Changing a nanobody against a Pseudacidovorax helix-turn-helix protein

A lone tyrosine stands where a helix gives way to a loop in the target, a helix-turn-helix protein from Pseudacidovorax. The site around it combines helical surface rich in alanine and leucine with a loop containing glycine, proline and glutamine.

The target sequence, which may be one domain of the protein: MAQGKRISTDIGDDALHTIQTLGAAAKAARLAAGEGQAAAAARLGVHVQTIGRIESGEPGVSVGHMVGLLALYGIGVQPQPPQDR

The starting nanobody: QVQLVETGGGLVQPGGSLRLSCTASGFTFSSYTMNWVRQAPGKGLEWLSGISGNGILISYADSVKGRFTISRDNAKNTLYLQMNSLQPDDTAVYFCAREDLPDTFGRGENLAYWGQGTQVTVSS

The predicted pose of the binder on its target:
């Protein structure tokens, strides 16, 4: 992966929408809990900018950090069974 | 017109199970987070569980985690709540409810449309 200022963002529209939806859910849950990004970062063990990237749905964020942030606020992620789309 | 109709309530013995259904019409079901909420006799509303439109995000109140399972079937426009290990304090009217806006996921903060409810009674 190139280390310029970009992580690859060409993951397809459906995948990008999913990541953005997860980030938006995490942000909404953090705000409902009355918690600032710095506090969430401390609880997750990351820099505050990582919370911002997760919440905006940047496609290069760690999946572990995304799921972890959601879990701080009681939100689970579950796979769907394969289905005809 | 948004309609939500709960079914599957009834009388069950302690330790028993019930499966509630909520049939939805009048909106694009798969775009909305759906929730279950209950109201015990003489008490306020208690949010229980939510599931995102595509079913990927789920949440439960601590009081029901491990005993209740939320699910949905978007082809049938139906929301489900599987309730196991029921106890007398689970006695309540159970409502399904839809979030106000599409493509959002809360924990019961913005519930705009409600069904009529179905009675669940857990008694010997």
């Amino acid at each position: 992966m190139a280390q310029g200022k970009r992580i690859s963002t060409d993951i397809g529209d459906d995948a990008l929408h999913t990541i953005q939806t997860l980030g938006a859910a995490a942000k909404a849950a953090r705000l409902a809990a009355g918690e600032g990004q710095a506090a969430a970062a401390a609880r997750l063990g990351v820099h505050v900018q990582t919370i911002g990237r997760i919440e905006s749905g940047e496609p290069g964020v760690s999946v572990g950090h995304m799921v972890g942030l959601l879990a701080l606020y009681g939100i689970g992620v579950q796979p769907q069974p394969p289905q005809d789309r | 017109q948004v309609q939500l109709v709960e079914t599957g309530g009834g009388l069950v013995q302690p330790g028993g199970s019930l499966r509630l259904s909520c049939t939805a019409s009048g909106f694009t079901f798969s775009s909305y987070t759906m929730n279950w909420v209950r109201q015990a006799p003489g008490k306020g509303l208690e949010w229980l569980s939510g599931i995102s439109g595509n079913g990927i995000l789920i949440s439960y109140a601590d009081s029901v985690k491990g005993r209740f399972t939320i699910s949905r079937d978007n082809a049938k426009n139906t929301l489900y709540l599987q309730m196991n290990s029921l106890q007398p304090d689970d006695t309540a009217v159970y409502f399904c409810a839809r979030e106000d806006l599409p493509d959002t996921f809360g924990r019961g903060e913005n519930l705009a449309y409600w069904g009529q409810g179905t009675q669940v009674t857990v008694s010997s």

All structures and outcomes here are computed predictions, with no experimental measurement behind them. Residues are numbered sequentially along each chain, without an antibody numbering scheme. Each round changes the binder and compares it with the baseline, the best design so far.

Round 1. E109R, in the binder's CDR3 loop, is far superior to the starting design by the score and becomes the baseline. The starting nanobody cannot be placed reliably on the target, whereas the variant settles with Arg109 against Ala32 of a target helix. Arginine's long hydrocarbon stem may suit that small nonpolar side chain, although removing glutamate's negative charge could matter as much.

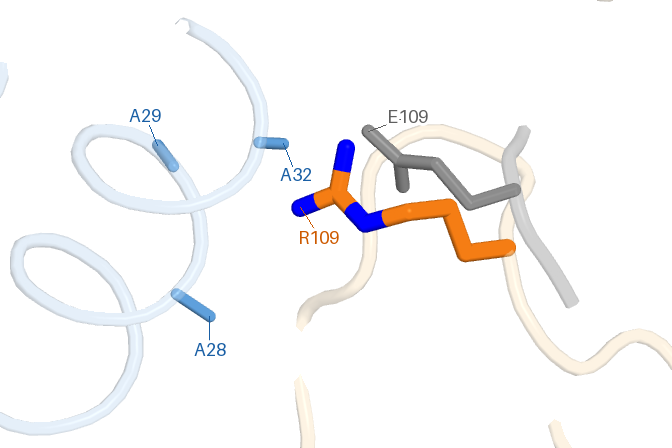
E109R near target Ala28, Ala29 and Ala32, with the old side chain gray, the new one orange and target residues blue. These views use one predicted model apiece and draw its polar contacts as dashes; the text goes by what most predictions agree on, which may be fewer bonds.

Round 2. N54D, in CDR2, is inferior by the score and is dropped. Binder Asn54 rests against Gln80 in the target loop. Aspartate only grazes that residue, and binder Ile56 loses its own contact with it. Because asparagine and aspartate are nearly the same shape, the likely cause is the added charge or the lost amide group.

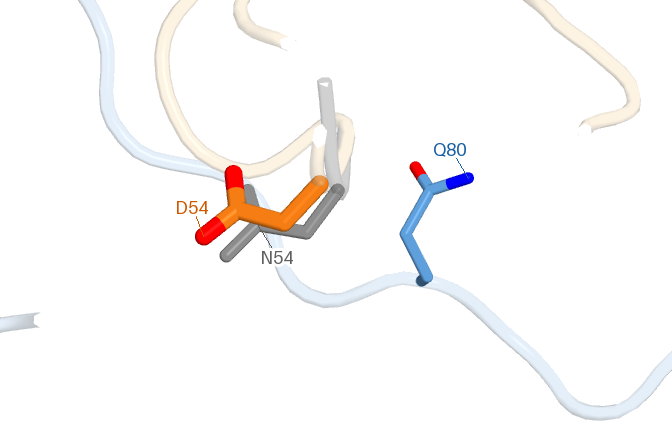
N54D beside target Gln80.

Round 3. The CDR2 pair I56T+I58L proves far inferior, and the baseline stays. Binder Ile56 and Ile58 form backbone-to-backbone hydrogen bonds with target Gln78 and Gly76, respectively, much as neighboring strands do. Ile56 also packs against target Gln80, and Ile58 against Gly76 and Gln78. The variant has no dependable placement. Threonine may supply too little nonpolar surface, but this round cannot separate the two changes.

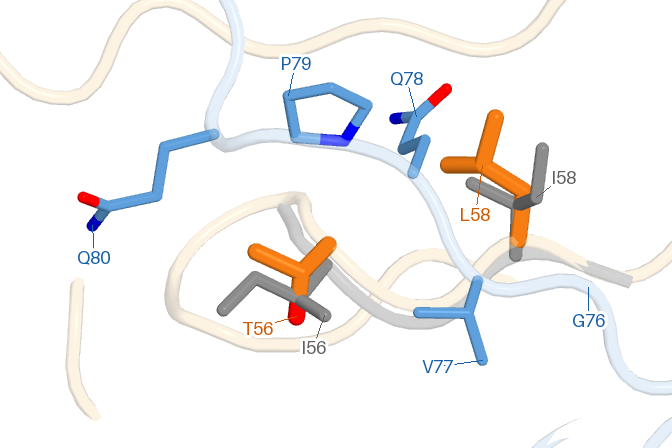
I56T+I58L laid onto the baseline pose, along target Gly76 to Gln80.

Round 4. With L57I+R109I, the design is far inferior by the score. In the baseline, CDR2 Leu57 lies against target Leu22 and Ile75, bridging helix and loop, while binder Arg109 meets target Ala32. No convincing complex emerges after the changes. Isoleucine branches closer to the backbone than either original residue, so shape or reach may be at fault at either position.

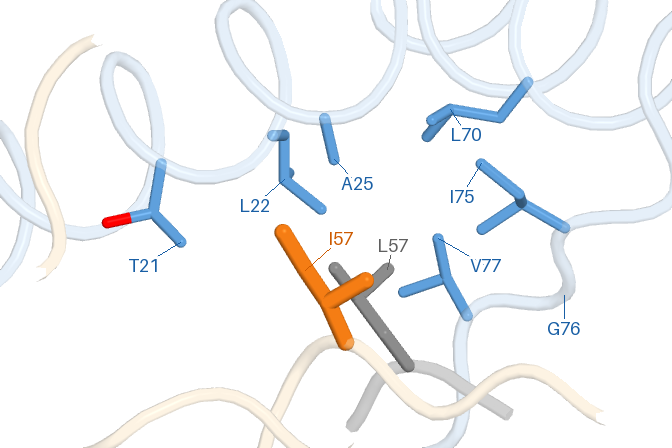
L57I among target residues including Leu22, Leu70 and Ile75.

Round 5. F105P, in CDR3, is far inferior and is discarded. Binder Phe105 makes a hydrophobic contact with target Ile75, and with proline in its place the nanobody's position becomes uncertain. Proline both removes the aromatic ring and restricts the backbone, and either effect could explain the loss.

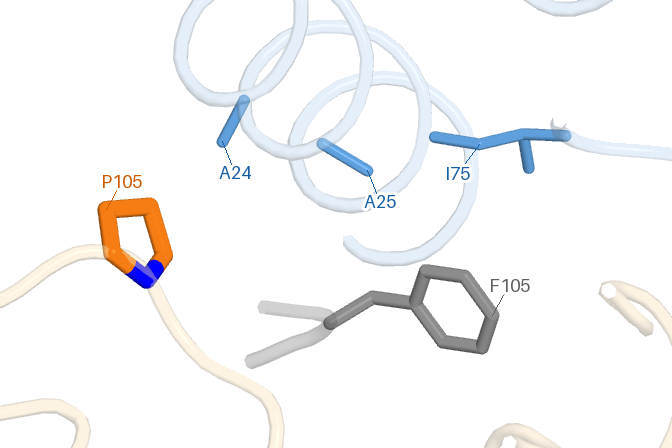
F105P laid onto the baseline pose, near target Ala24, Ala25 and Ile75.

Round 6. F105Y+R107D gives a design far inferior by the score. Binder Phe105 and Arg107 both lean on target Ile75, and Arg107 also hydrogen-bonds to the backbone of target Tyr73. The variant finds no reliable seat. Tyrosine brings a hydroxyl to a nonpolar contact, while aspartate lacks arginine's reach and hydrogen-bond donors, so both changes are plausible causes.

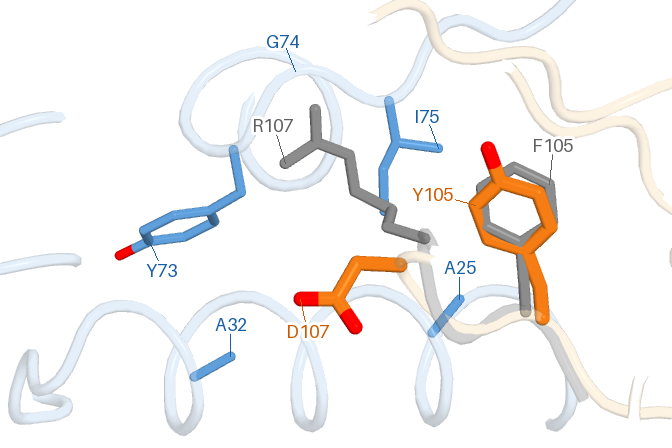
F105Y+R107D laid onto the baseline pose, near target Ala25, Tyr73 and Ile75.

Round 7. I56H+F105W, which alters both loops, comes out far inferior. Binder Ile56 normally lies along target Gln78 and Gln80, and Phe105 against target Ile75, but the variant cannot be positioned with confidence. Histidine is more polar than isoleucine and tryptophan is bulkier than phenylalanine. Either might disturb the fit.

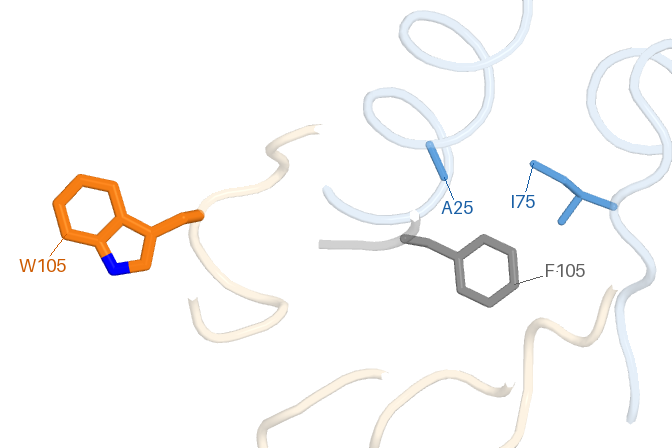
F105W laid onto the baseline pose, beside target Ala25 and Ile75.

Round 8. N54K+I58L, in CDR2, is superior by the score, and both changes join the baseline. Binder Lys54 packs against target Gln80 as asparagine did. Leu58 keeps the backbone hydrogen bond to target Gly76 and the packing against Gly76 and Gln78. The contacts are thus unchanged and do not explain the gain. Since leucine is tolerated here, I56T becomes the likelier cause of the loss in round 3.

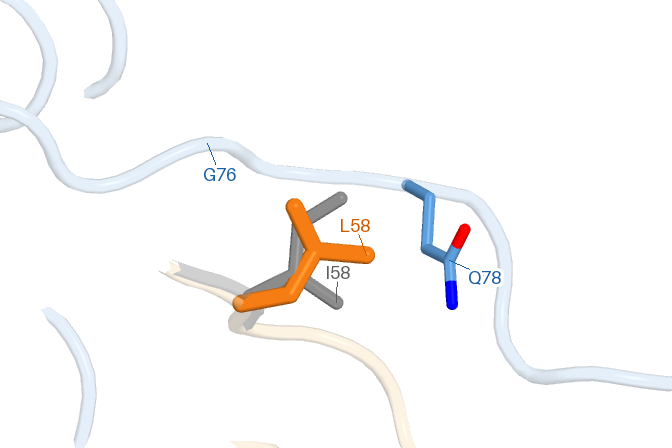
I58L beside target Gly76 and Gln78.

Round 9. The CDR3 pair G106L+N110G proves superior and is carried forward. Neither original residue touches the target consistently. Afterward, binder Leu106 just brushes target Ala28, and Gly110 still has no lasting contact. Elsewhere, binder Arg107 regains its hydrogen bond to the target Tyr73 backbone, which had lapsed in the round 8 design. The benefit may therefore be indirect, arising from the shape of the loop, and neither change can be credited alone.

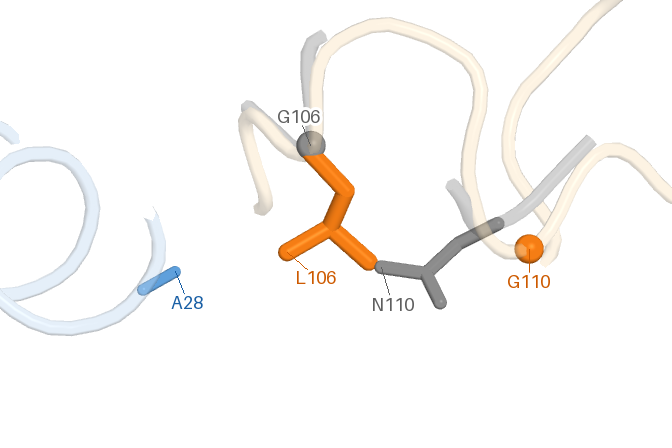
G106L+N110G with target Ala28.

Round 10. By the score, L57F+S59H in CDR2 is far inferior. Binder Leu57 fits against target Leu22 and Ile75, and Ser59 hydrogen-bonds to the backbone of target Gly74. With rings at both positions, no trustworthy arrangement is predicted. Phenylalanine may crowd the hydrophobic contact, or histidine may be unable to reproduce the short hydrogen bond made by serine.

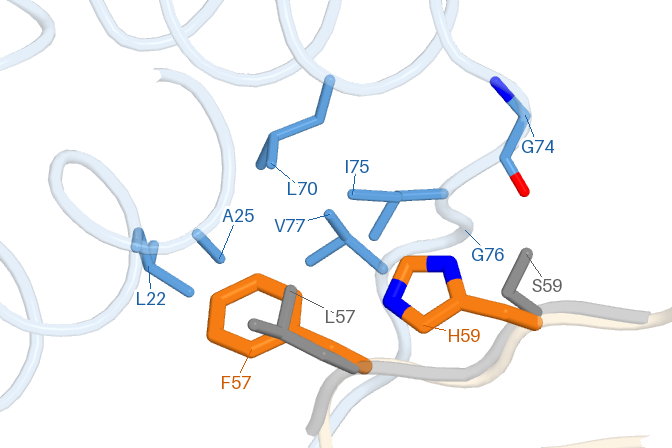
L57F+S59H laid onto the baseline pose, near target Leu22, Gly74 and Ile75.

Round 11. G55N+L58I is far inferior, so the baseline stands. Binder Asn55 keeps glycine's backbone hydrogen bond to target Gln78. Ile58 still bonds to target Gly76 and packs against Gln78, but no longer packs against Gly76. The nanobody shifts, and its Lys54 loses contact with target Gln80. Isoleucine was workable at 58 in an earlier baseline, which casts suspicion on the loss of glycine's flexibility, though that change is not tested alone.

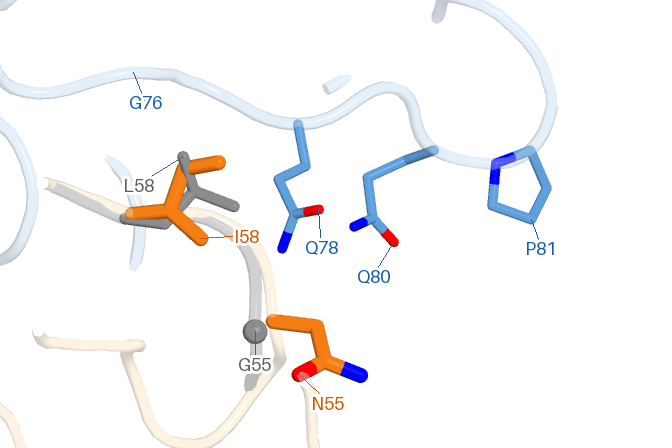
G55N+L58I with target Gly76, Gln78, Gln80 and Pro81.

Round 12. D103H, in CDR3, is inferior by the score and is not kept. Binder Asp103 packs against His17 on a target helix and hydrogen-bonds to it. Histidine loses that bond and only skims target His17 and Thr21. A compact carboxylate, well suited to accepting a hydrogen bond from an imidazole ring, seems the better partner.

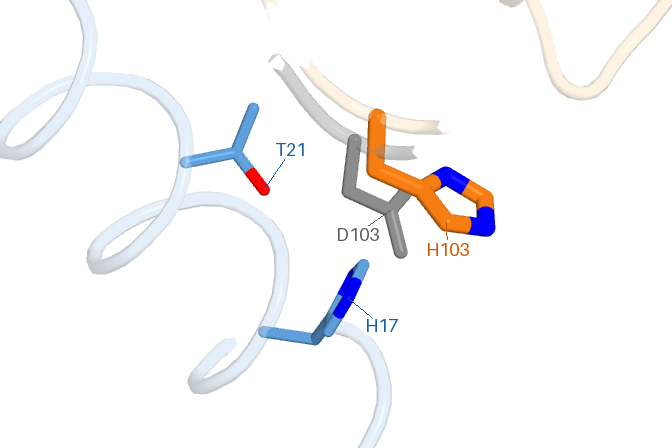
D103H beside target His17 and Thr21.

Round 13. Combining F105H+R109L yields a far inferior design. In this baseline, binder Phe105 covers target Ala25 as well as Ile75, while Arg109 makes only glancing contact with target Ala28 and Ala32. The variant has no well-defined position. Histidine's smaller, more polar ring may suit the nonpolar patch poorly, and the loss of arginine's charge could contribute.

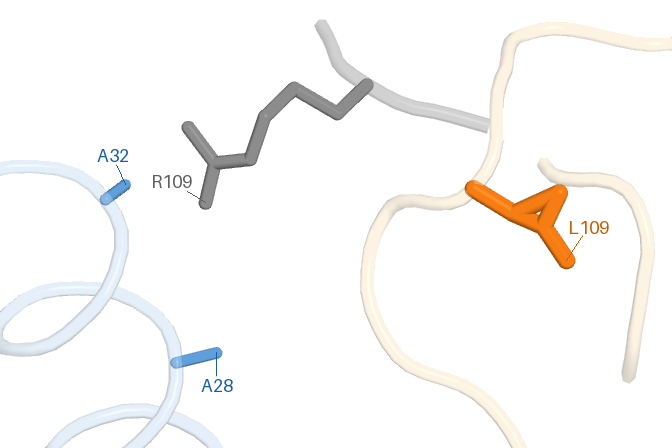
R109L laid onto the baseline pose, near target Ala28 and Ala32.

Round 14. F105R alone is far inferior by the score. The binder gives up the ring that rests on target Ala25 and Ile75, and the complex is no longer predicted with confidence. Neither target side chain can compensate for a buried charge. Together with the earlier variants, this suggests that the patch favors a nonpolar ring of about phenylalanine's size.

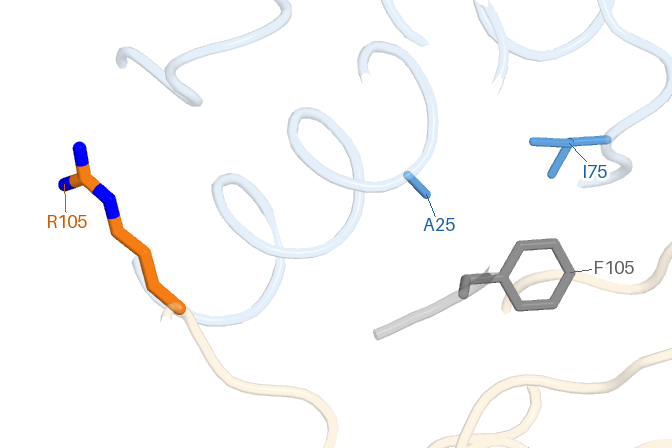
F105R laid onto the baseline pose, beside target Ala25 and Ile75.

Round 15. L57M+S59D turns out far inferior. The baseline has binder Leu57 against target Leu22 and Ile75 and Ser59 bonded to the target Gly74 backbone, whereas the variant lacks a reliable placement. Methionine is hydrophobic but more flexible than leucine, and aspartate cannot donate a hydrogen bond as serine's hydroxyl can. Either difference could be responsible.

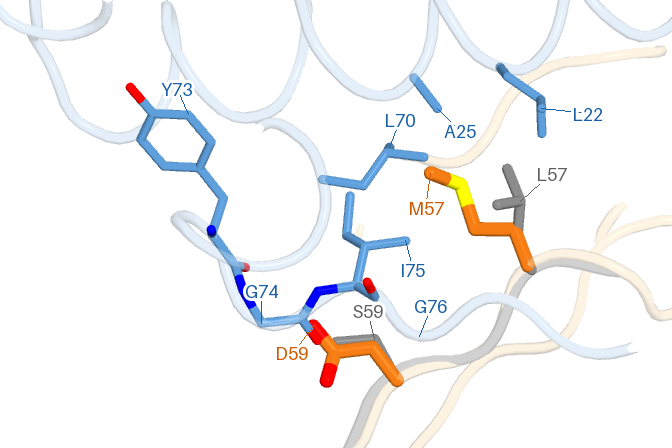
L57M+S59D laid onto the baseline pose, near target Leu22, Gly74 and Ile75.

Round 16. K54D, a charge reversal in CDR2, is far inferior by the score. Binder Lys54 lies against target Gln80, and with aspartate the whole placement becomes doubtful. As in round 2, a negative charge seems unwelcome here. Length alone is a weaker explanation, since the similarly short asparagine makes the contact.

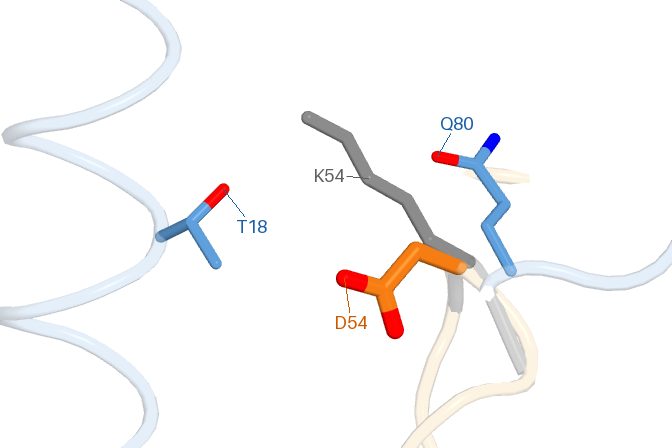
K54D laid onto the baseline pose, with target Thr18 and Gln80.

Round 17. L57E+R109Y is far inferior and leaves the baseline unchanged. Binder Leu57 packs against target Leu22 and Ile75 while Arg109 grazes target Ala28 and Ala32, but the variant yields no credible complex. Burying glutamate against two hydrophobic side chains is expected to be costly, although the tyrosine may share the blame.

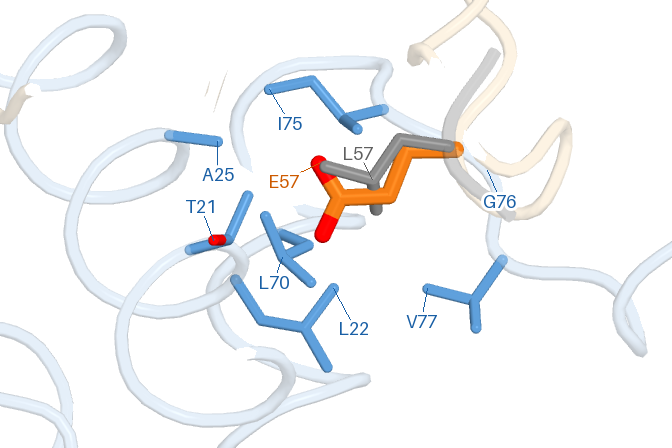
L57E laid onto the baseline pose, near target Leu22, Leu70 and Ile75.

The best design overall is the baseline from round 9, carrying N54K+I58L+G106L+E109R+N110G. It is far superior to the start by the score, and its interface is predicted with confidence.

Its sequence: QVQLVETGGGLVQPGGSLRLSCTASGFTFSSYTMNWVRQAPGKGLEWLSGISGKGILLSYADSVKGRFTISRDNAKNTLYLQMNSLQPDDTAVYFCAREDLPDTFLRGRGLAYWGQGTQVTVSS

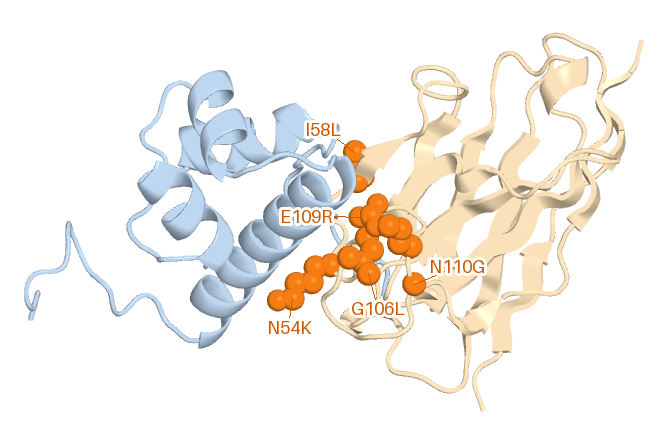
The whole final complex, with the target pale blue, the binder pale orange and side chains that differ from the start as orange spheres.

The predictions favor a binder that runs CDR2 along the target loop and approaches target Ile75 with both CDR2 and CDR3. In CDR2, the backbones of Gly55, Ile56 and Leu58 hydrogen-bond to target Gln78 or Gly76, and the small, polar Ser59 bonds to target Gly74. Leu57 supplies aliphatic packing against target Leu22 and Ile75, while lysine or asparagine at 54 joins Ile56 against target Gln80.

In CDR3, the favored side chains are a hydrogen-bond acceptor at 103 for target His17, phenylalanine at 105 for target Ala25 and Ile75, and a long hydrogen-bond donor at 107 for the target Tyr73 backbone. Arginine is strongly preferred to glutamate at 109, although its light contacts do not show why. Leu106 and Gly110 are favored as a pair.

The clearest things to avoid in the binder, each shown by a single change, are aspartate at 54, histidine at 103, and proline or arginine at 105. Replacements for Gly55, Ile56, Leu57, Ser59, Arg107 and Arg109 appear only in pairs, so their individual costs are uncertain, but the predictions favor keeping the size, shape and polarity of those residues.